Designing a minibinder against a lumazine synthase

What is the target? It is 6,7-dimethyl-8-ribityllumazine synthase from Parvularculaceae, possibly one domain of it, an enzyme that makes the direct precursor of riboflavin.

Target sequence: MRSDALQQADDGAHDGHGLRVAVVQTRWNEEIIAMLRDACLATLREQGVKKIDTLTIPGAYEFPLTCQALGQSGKYDAVIAIGCVIRGDTPHFDYVAGEAARGITDAALATGVPVIFGVLTVNTHEQAESRANPVKDNKGREFALAAIEMANLITTIKEA

Where does the binder sit? The site combines helices and a loop. The helices offer acidic residues (E30, E31, D38, E46, E126, E129), a greasy strip (A34, M35, A39, A42) and the basic R141. The loop runs from N133 to K136. The binder is a 71-residue minibinder with three helices.

Starting binder: MSPEDEEYRRERLLHLAKAAADKYVEERIEAAGGSGELAEKWKKMAVKVKSDAKDVDADQLAEFLRFLRAN

The predicted pose of the binder on its target:
Amino acid sequence: MRSDALQQADDGAHDGHGLRVAVVQTRWNEEIIAMLRDACLATLREQGVKKIDTLTIPGAYEFPLTCQALGQSGKYDAVIAIGCVIRGDTPHFDYVAGEAARGITDAALATGVPVIFGVLTVNTHEQAESRANPVKDNKGREFALAAIEMANLITTIKEA
Amino acid sequence: MSPEDEEYRRERLLHLAKAAADKYVEERIEAAGGSGELAEKWKKMAVKVKSDAKDVDADQLAEFLRFLRAN
Repeated sequence: MRSDALQQADDGAHDGHGLRVAVVQTRWNEEIIAMLRDACLATLREQGVKKIDTLTIPGAYEFPLTCQALGQSGKYDAVIAIGCVIRGDTPHFDYVAGEAARGITDAALATGVPVIFGVLTVNTHEQAESRANPVKDNKGREFALAAIEMANLITTIKEA
Repeated sequence: MSPEDEEYRRERLLHLAKAAADKYVEERIEAAGGSGELAEKWKKMAVKVKSDAKDVDADQLAEFLRFLRAN
């Protein structure tokens, strides 16, 4: 549902010119993360974003502090958090996924800078592959479009 | 565009996308050291991606090709 709406609303809302975007990725599940990141960066560039900084963090536990620091820096119009948490890989899946989501939400609210939750939370590696697969779900592109849309929306709201 | 013209476009895009996907994956295999667990994961992903590409339309193939060429 949500991805259809994003595809249909791409006029003007996805104009990235003048935006400054930080992309934070985790280190685990490297081929999955690489596909998400590559699609995200390609999409940001396609939409006109020229200032893109990339950072790598050890894992999803480090998203809250990192995203808050990036949002507080005053350097970015949006932050994209790219990660992959697979239930079969961790006995504490619900805790890891939940704390990452909560921390990302808190960072956005505390800073007023959109933080896109690009953390795959899936039951199997095959599900993660499908989400990242540029020929299937291509979620990395969706994360980039959401970041641009939210950055532009927040500006519009603040200027109203 | 006729059905024959659209299928021709799709077949051309599929050919280009397969070649670009091989290049995309080969570069990442090399960056991983040419062998090892990550390299094998990339090899499996290449097979899966090319297989899935056979089942999508020309517009999806064009988008996929743009992704591959950007990376």

How are the designs judged? Every structure and every binding outcome here is computed from predicted models, and nothing has been measured.

What does E63R do, on the binder's third helix, where E63 forms a salt bridge with the target's R141? Predicted affinity is higher, and the replacement is carried forward. R63 still packs against R141, but the salt bridge gives way to two positive charges close together. That should count against it, so the contacts do not explain the gain.

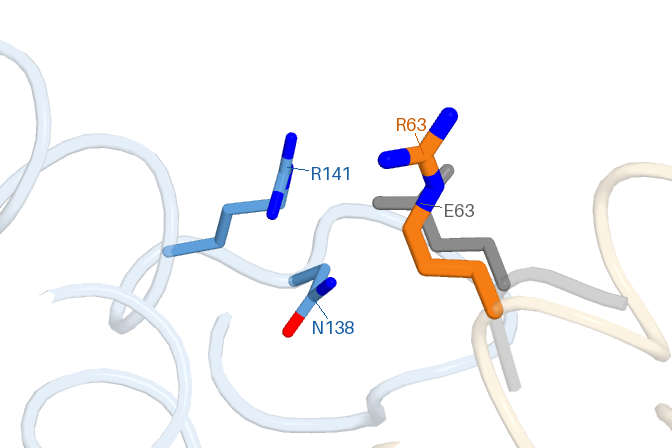
Close-up of E63R near the target's N138 and R141, with the old side chain gray, the new one orange and the target's residues blue. Only one of the repeated predictions is pictured each time, with dashes for its possible hydrogen bonds; the discussion ignores those that don't recur across predictions.

What if M45, on the second helix against the target's M35 and E129, becomes histidine? With M45H, predicted affinity is lower, so the working design keeps methionine. H45 holds both neighbors, adds contact with E31 and gains a hydrogen bond to E129. The likely cost is the loss of a flexible, greasy side chain beside M35.

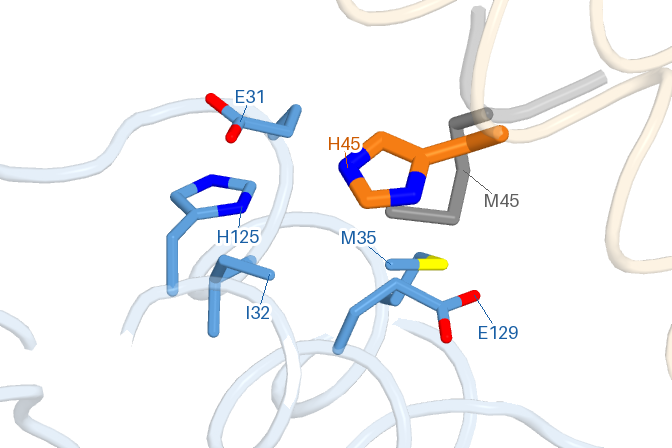
Close-up of M45H, with the target's E31, I32, M35, H125 and E129.

Does V49M change anything one turn further along that helix, where V49 only grazes the target's N133 and V135? This step raises predicted affinity, and M49 joins the working design. The longer side chain packs against M35 and P134, probably adding greasy contact that valine is too short to make.

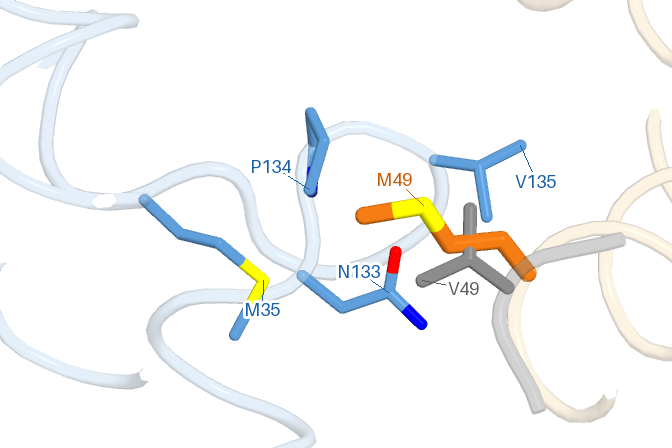
Close-up of V49M, with the target's M35, N133, P134 and V135.

How much does the hydroxyl of Y24 matter? This first-helix residue packs against the target's D38 and hydrogen-bonds to it, and Y24F removes only that hydroxyl. Predicted affinity is far lower, and tyrosine stays. The model no longer places the binder with confidence, so there are no new contacts to read. Losing the hydrogen bond to D38 is the likeliest reason, since the ring itself remains.

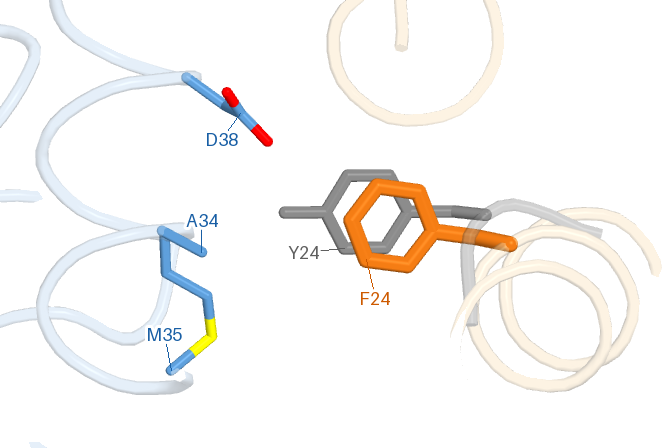
Close-up of Y24F, with the target's A34, M35 and D38.

Can F67, on the third helix against the target's D38, A39 and P134, be trimmed to valine? F67V gives lower predicted affinity and is dropped. V67 still reaches A39 and P134 but not D38, and N71 also loses its packing on D38. A new contact between A70 and A42 does not make up for this. The smaller side chain probably fills the space less well.

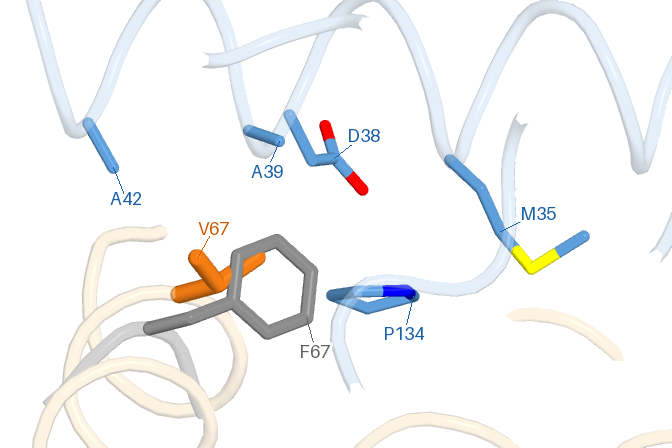
Close-up of F67V, with the target's M35, D38, A39, A42 and P134.

And if the same residue grows instead, as F67W? Now predicted affinity is much lower, and phenylalanine remains in the working design. W67 packs on the same three target residues, D38, A39 and P134, so the listed contacts do not account for the drop. Tryptophan's extra bulk may be hard to accommodate.

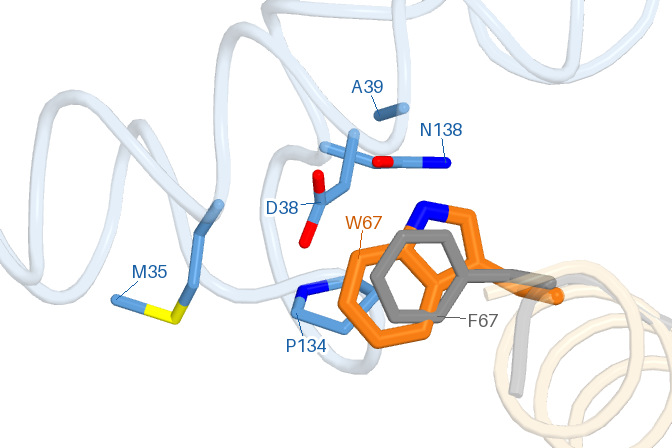
Close-up of F67W, with the target's M35, D38, A39, P134 and N138.

Would an aromatic side chain suit position 45, where M45 now packs on the target's M35, E129 and N133? M45Y lowers predicted affinity by a wide margin and is not kept. Y45 gains a hydrogen bond to E31, and K41 gains a salt bridge with the same residue. Yet Y45 gives up N133, and M49 loses its packing on M35. A bulky ring probably disturbs the greasy contacts that methionine allows.

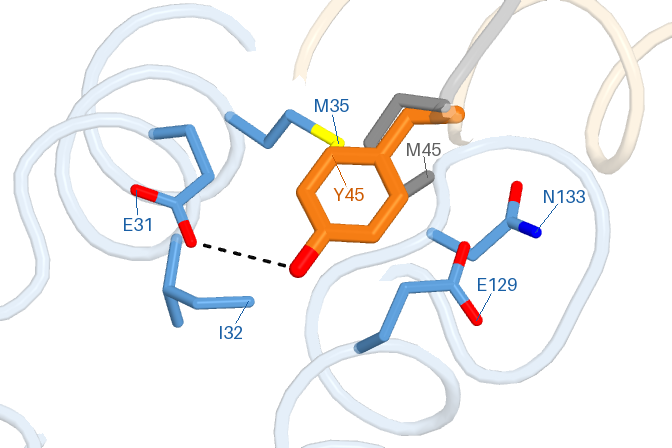
Close-up of M45Y, with the target's E31, I32, M35, E129 and N133.

What does N71Q do at the binder's last residue, where N71 packs on the target's D38? Predicted affinity is higher, and Q71 is carried forward. Its own contact is slight, no more than a light touch on D38 and A42, but F67 now packs on A42 as well. That extra greasy contact may be what helps.

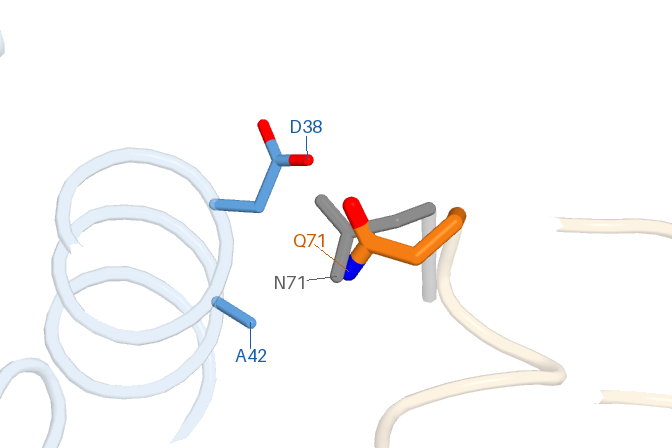
Close-up of N71Q, with the target's D38 and A42.

Is the positive charge of R28 needed, on the first helix, where it forms a salt bridge with the target's D38? R28L takes it away, and predicted affinity falls steeply, so arginine stays. The model finds no reliable placement for this variant. Leucine cannot pair with an acid, which probably leaves D38 without its charged partner.

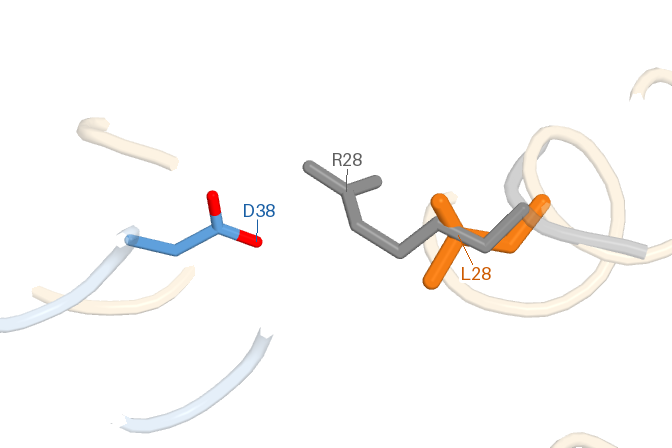
Close-up of R28L laid onto the earlier design's pose, with the target's D38.

Could a greasy, non-aromatic side chain replace Y24 beside D38? For Y24I the answer is a large loss in predicted affinity, and the working design is unchanged. Again the binder has no trustworthy position in the model. Isoleucine, like phenylalanine before it, cannot offer D38 a hydrogen bond, which fits the same inference.

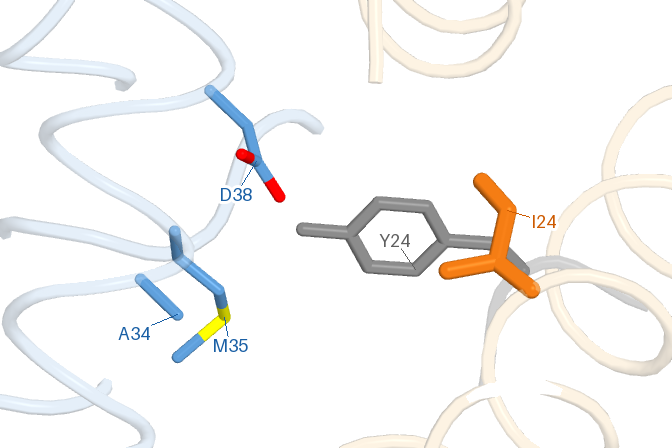
Close-up of Y24I laid onto the earlier design's pose, with the target's A34, M35 and D38.

What follows from Q60M, at a third-helix position with no steady contact to the target? Much lower predicted affinity, and glutamine is retained. M60 makes no steady contact either, but the whole binder shifts: Y24 loses its packing on D38, and F67 its packing on A42. The damage seems to come through that shift, though the contacts do not show what causes it.

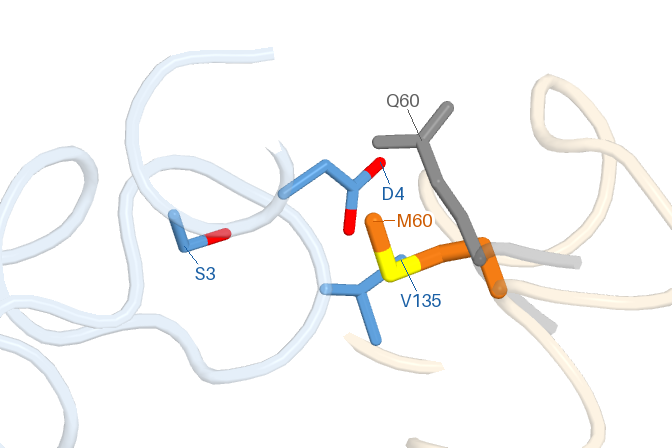
Close-up of Q60M, with the target's S3, D4 and V135.

Can L16E matter, on the first helix and away from the target? By prediction it does: affinity is higher, and E16 enters the working design. Neither leucine nor glutamate steadily touches the target, and no other contact changes, so the interface offers no explanation. A charged residue may simply suit an exposed position better than a greasy one.

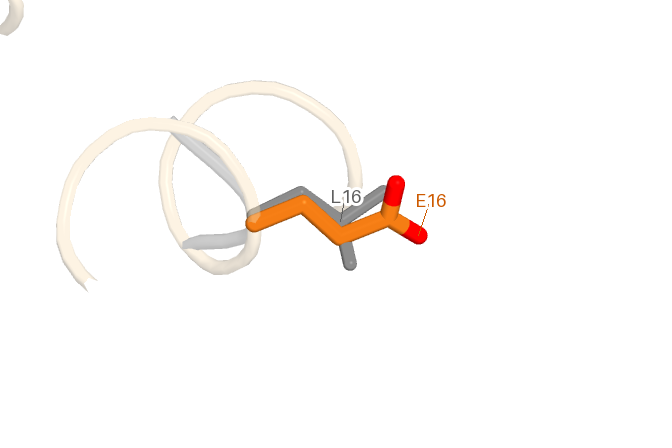
Close-up of L16E, with no target residue close enough to be drawn.

Will a flexible side chain do at F64, a third-helix residue packed on the target's P134 and V135? With F64M, predicted affinity is far lower, and the step is rejected. M64 keeps V135 but leaves P134. Elsewhere K44 loses its salt bridge with E129, M45 leaves N133 and F67 leaves A42, while D52 gains V135 and Q71 gains D38. The flat, greasy ring of phenylalanine probably suits the proline better.

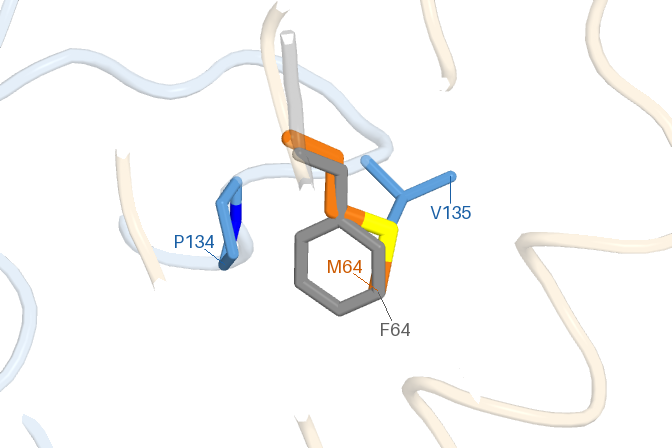
Close-up of F64M, with the target's P134 and V135.

Does adding a hydroxyl help at position 67, where F67 now packs on D38, A39, A42 and P134? F67Y leaves predicted affinity lower, so phenylalanine stays. Y67 keeps all but A42, and Q71 picks up packing on D38. The added polar group is probably a poor match for the small, greasy alanine.

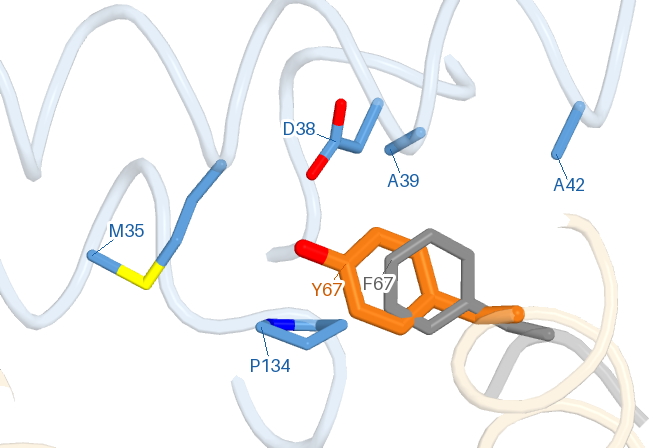
Close-up of F67Y, with the target's M35, D38, A39, A42 and P134.

Does F67W fare differently now that the working design also carries Q71 and E16? No: predicted affinity is again much lower, and the replacement is discarded. W67 holds D38, A39 and P134 but loses A42, and R63 moves out of reach of R141. This time contacts are lost, which is consistent with tryptophan being too large here.

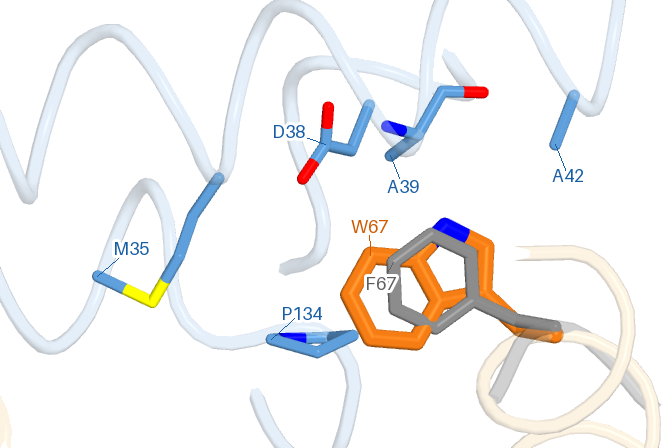
Close-up of F67W in the later working design, with the target's M35, D38, A39, A42 and P134.

What of proline in place of Y24? Y24P brings a severe drop in predicted affinity, and tyrosine is kept. The model cannot settle on a pose. Proline lacks the hydroxyl that bonds to D38, and it also tends to break helices, so both effects may contribute.

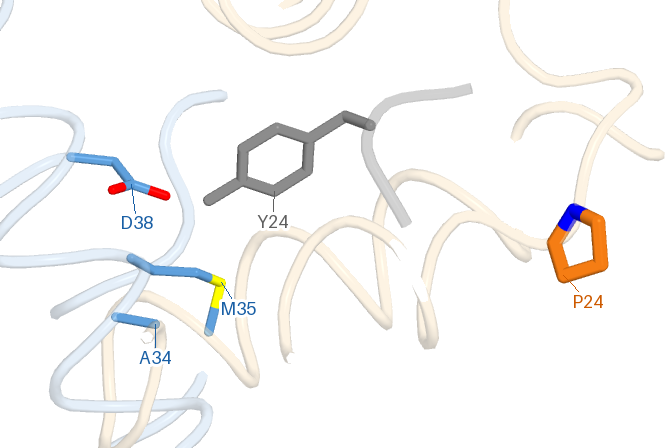
Close-up of Y24P laid onto the earlier design's pose, with the target's A34, M35 and D38.

How does a ring fare at the chain's end, where Q71 lightly touches D38 and A42? Q71H makes predicted affinity lower, and glutamine remains. H71 has no steady contact with the target, and F67 loses its packing on A42. That lost greasy contact is a plausible reason.

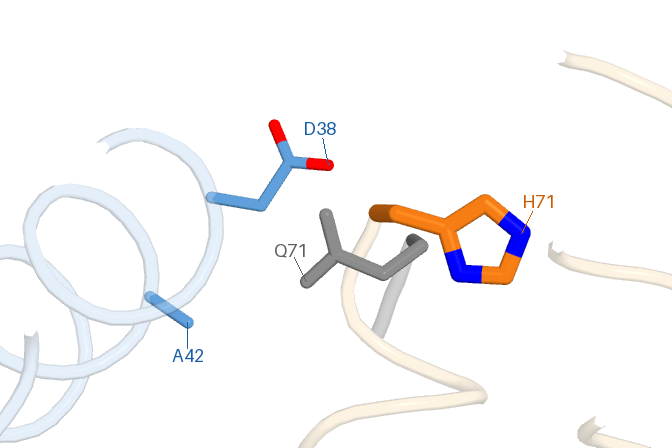
Close-up of Q71H, with the target's D38 and A42.

And a shorter polar residue there, as Q71T? Predicted affinity is essentially unchanged, so the working design keeps glutamine. T71 packs on D38, where Q71 only brushes it, but this firmer contact brings no predicted gain.

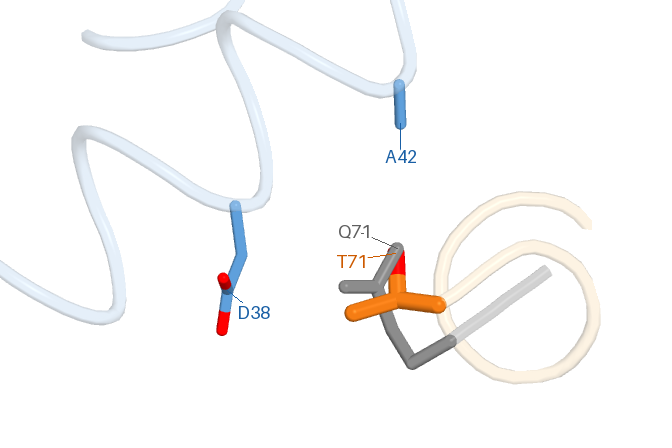
Close-up of Q71T, with the target's D38 and A42.

Which design comes out best? The one carrying E63R+V49M+N71Q+L16E, whose predicted affinity is far higher than that of the starting binder.

Final binder: MSPEDEEYRRERLLHEAKAAADKYVEERIEAAGGSGELAEKWKKMAVKMKSDAKDVDADQLARFLRFLRAQ

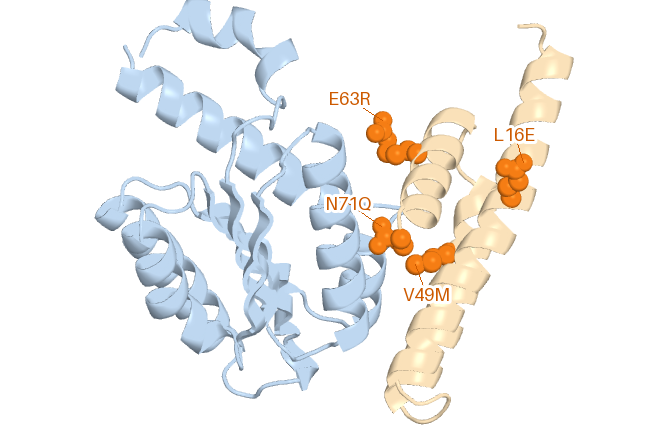
The whole final complex, with the target pale blue, the binder pale orange, and the side chains that differ from the start shown as orange spheres.

What does this target want from a binder? The predictions favor a first helix that answers D38 with a tyrosine at 24 and an arginine at 28. Phenylalanine, isoleucine and proline all fail at 24, and so does leucine at 28, so greasy substitutes facing this acid are best avoided.

On the second helix, they favor flexible, greasy methionines at 45 and 49 around M35. At 45, histidine and tyrosine both gain polar contacts and still lose predicted affinity, so a new hydrogen bond is no guarantee of improvement.

On the third helix, they favor phenylalanine at 64, against P134 and V135, and at 67, against D38, A39, A42 and P134. Position 67 tolerates neither a smaller side chain, nor a larger one, nor an added hydroxyl. Position 71 does equally well with glutamine or threonine, and less well with asparagine or histidine.

Some preferences remain unexplained. Arginine is favored over glutamate at 63 despite facing R141, and glutamate over leucine at 16 without touching the target. Q60 is best left alone, since methionine there shifts the whole pose.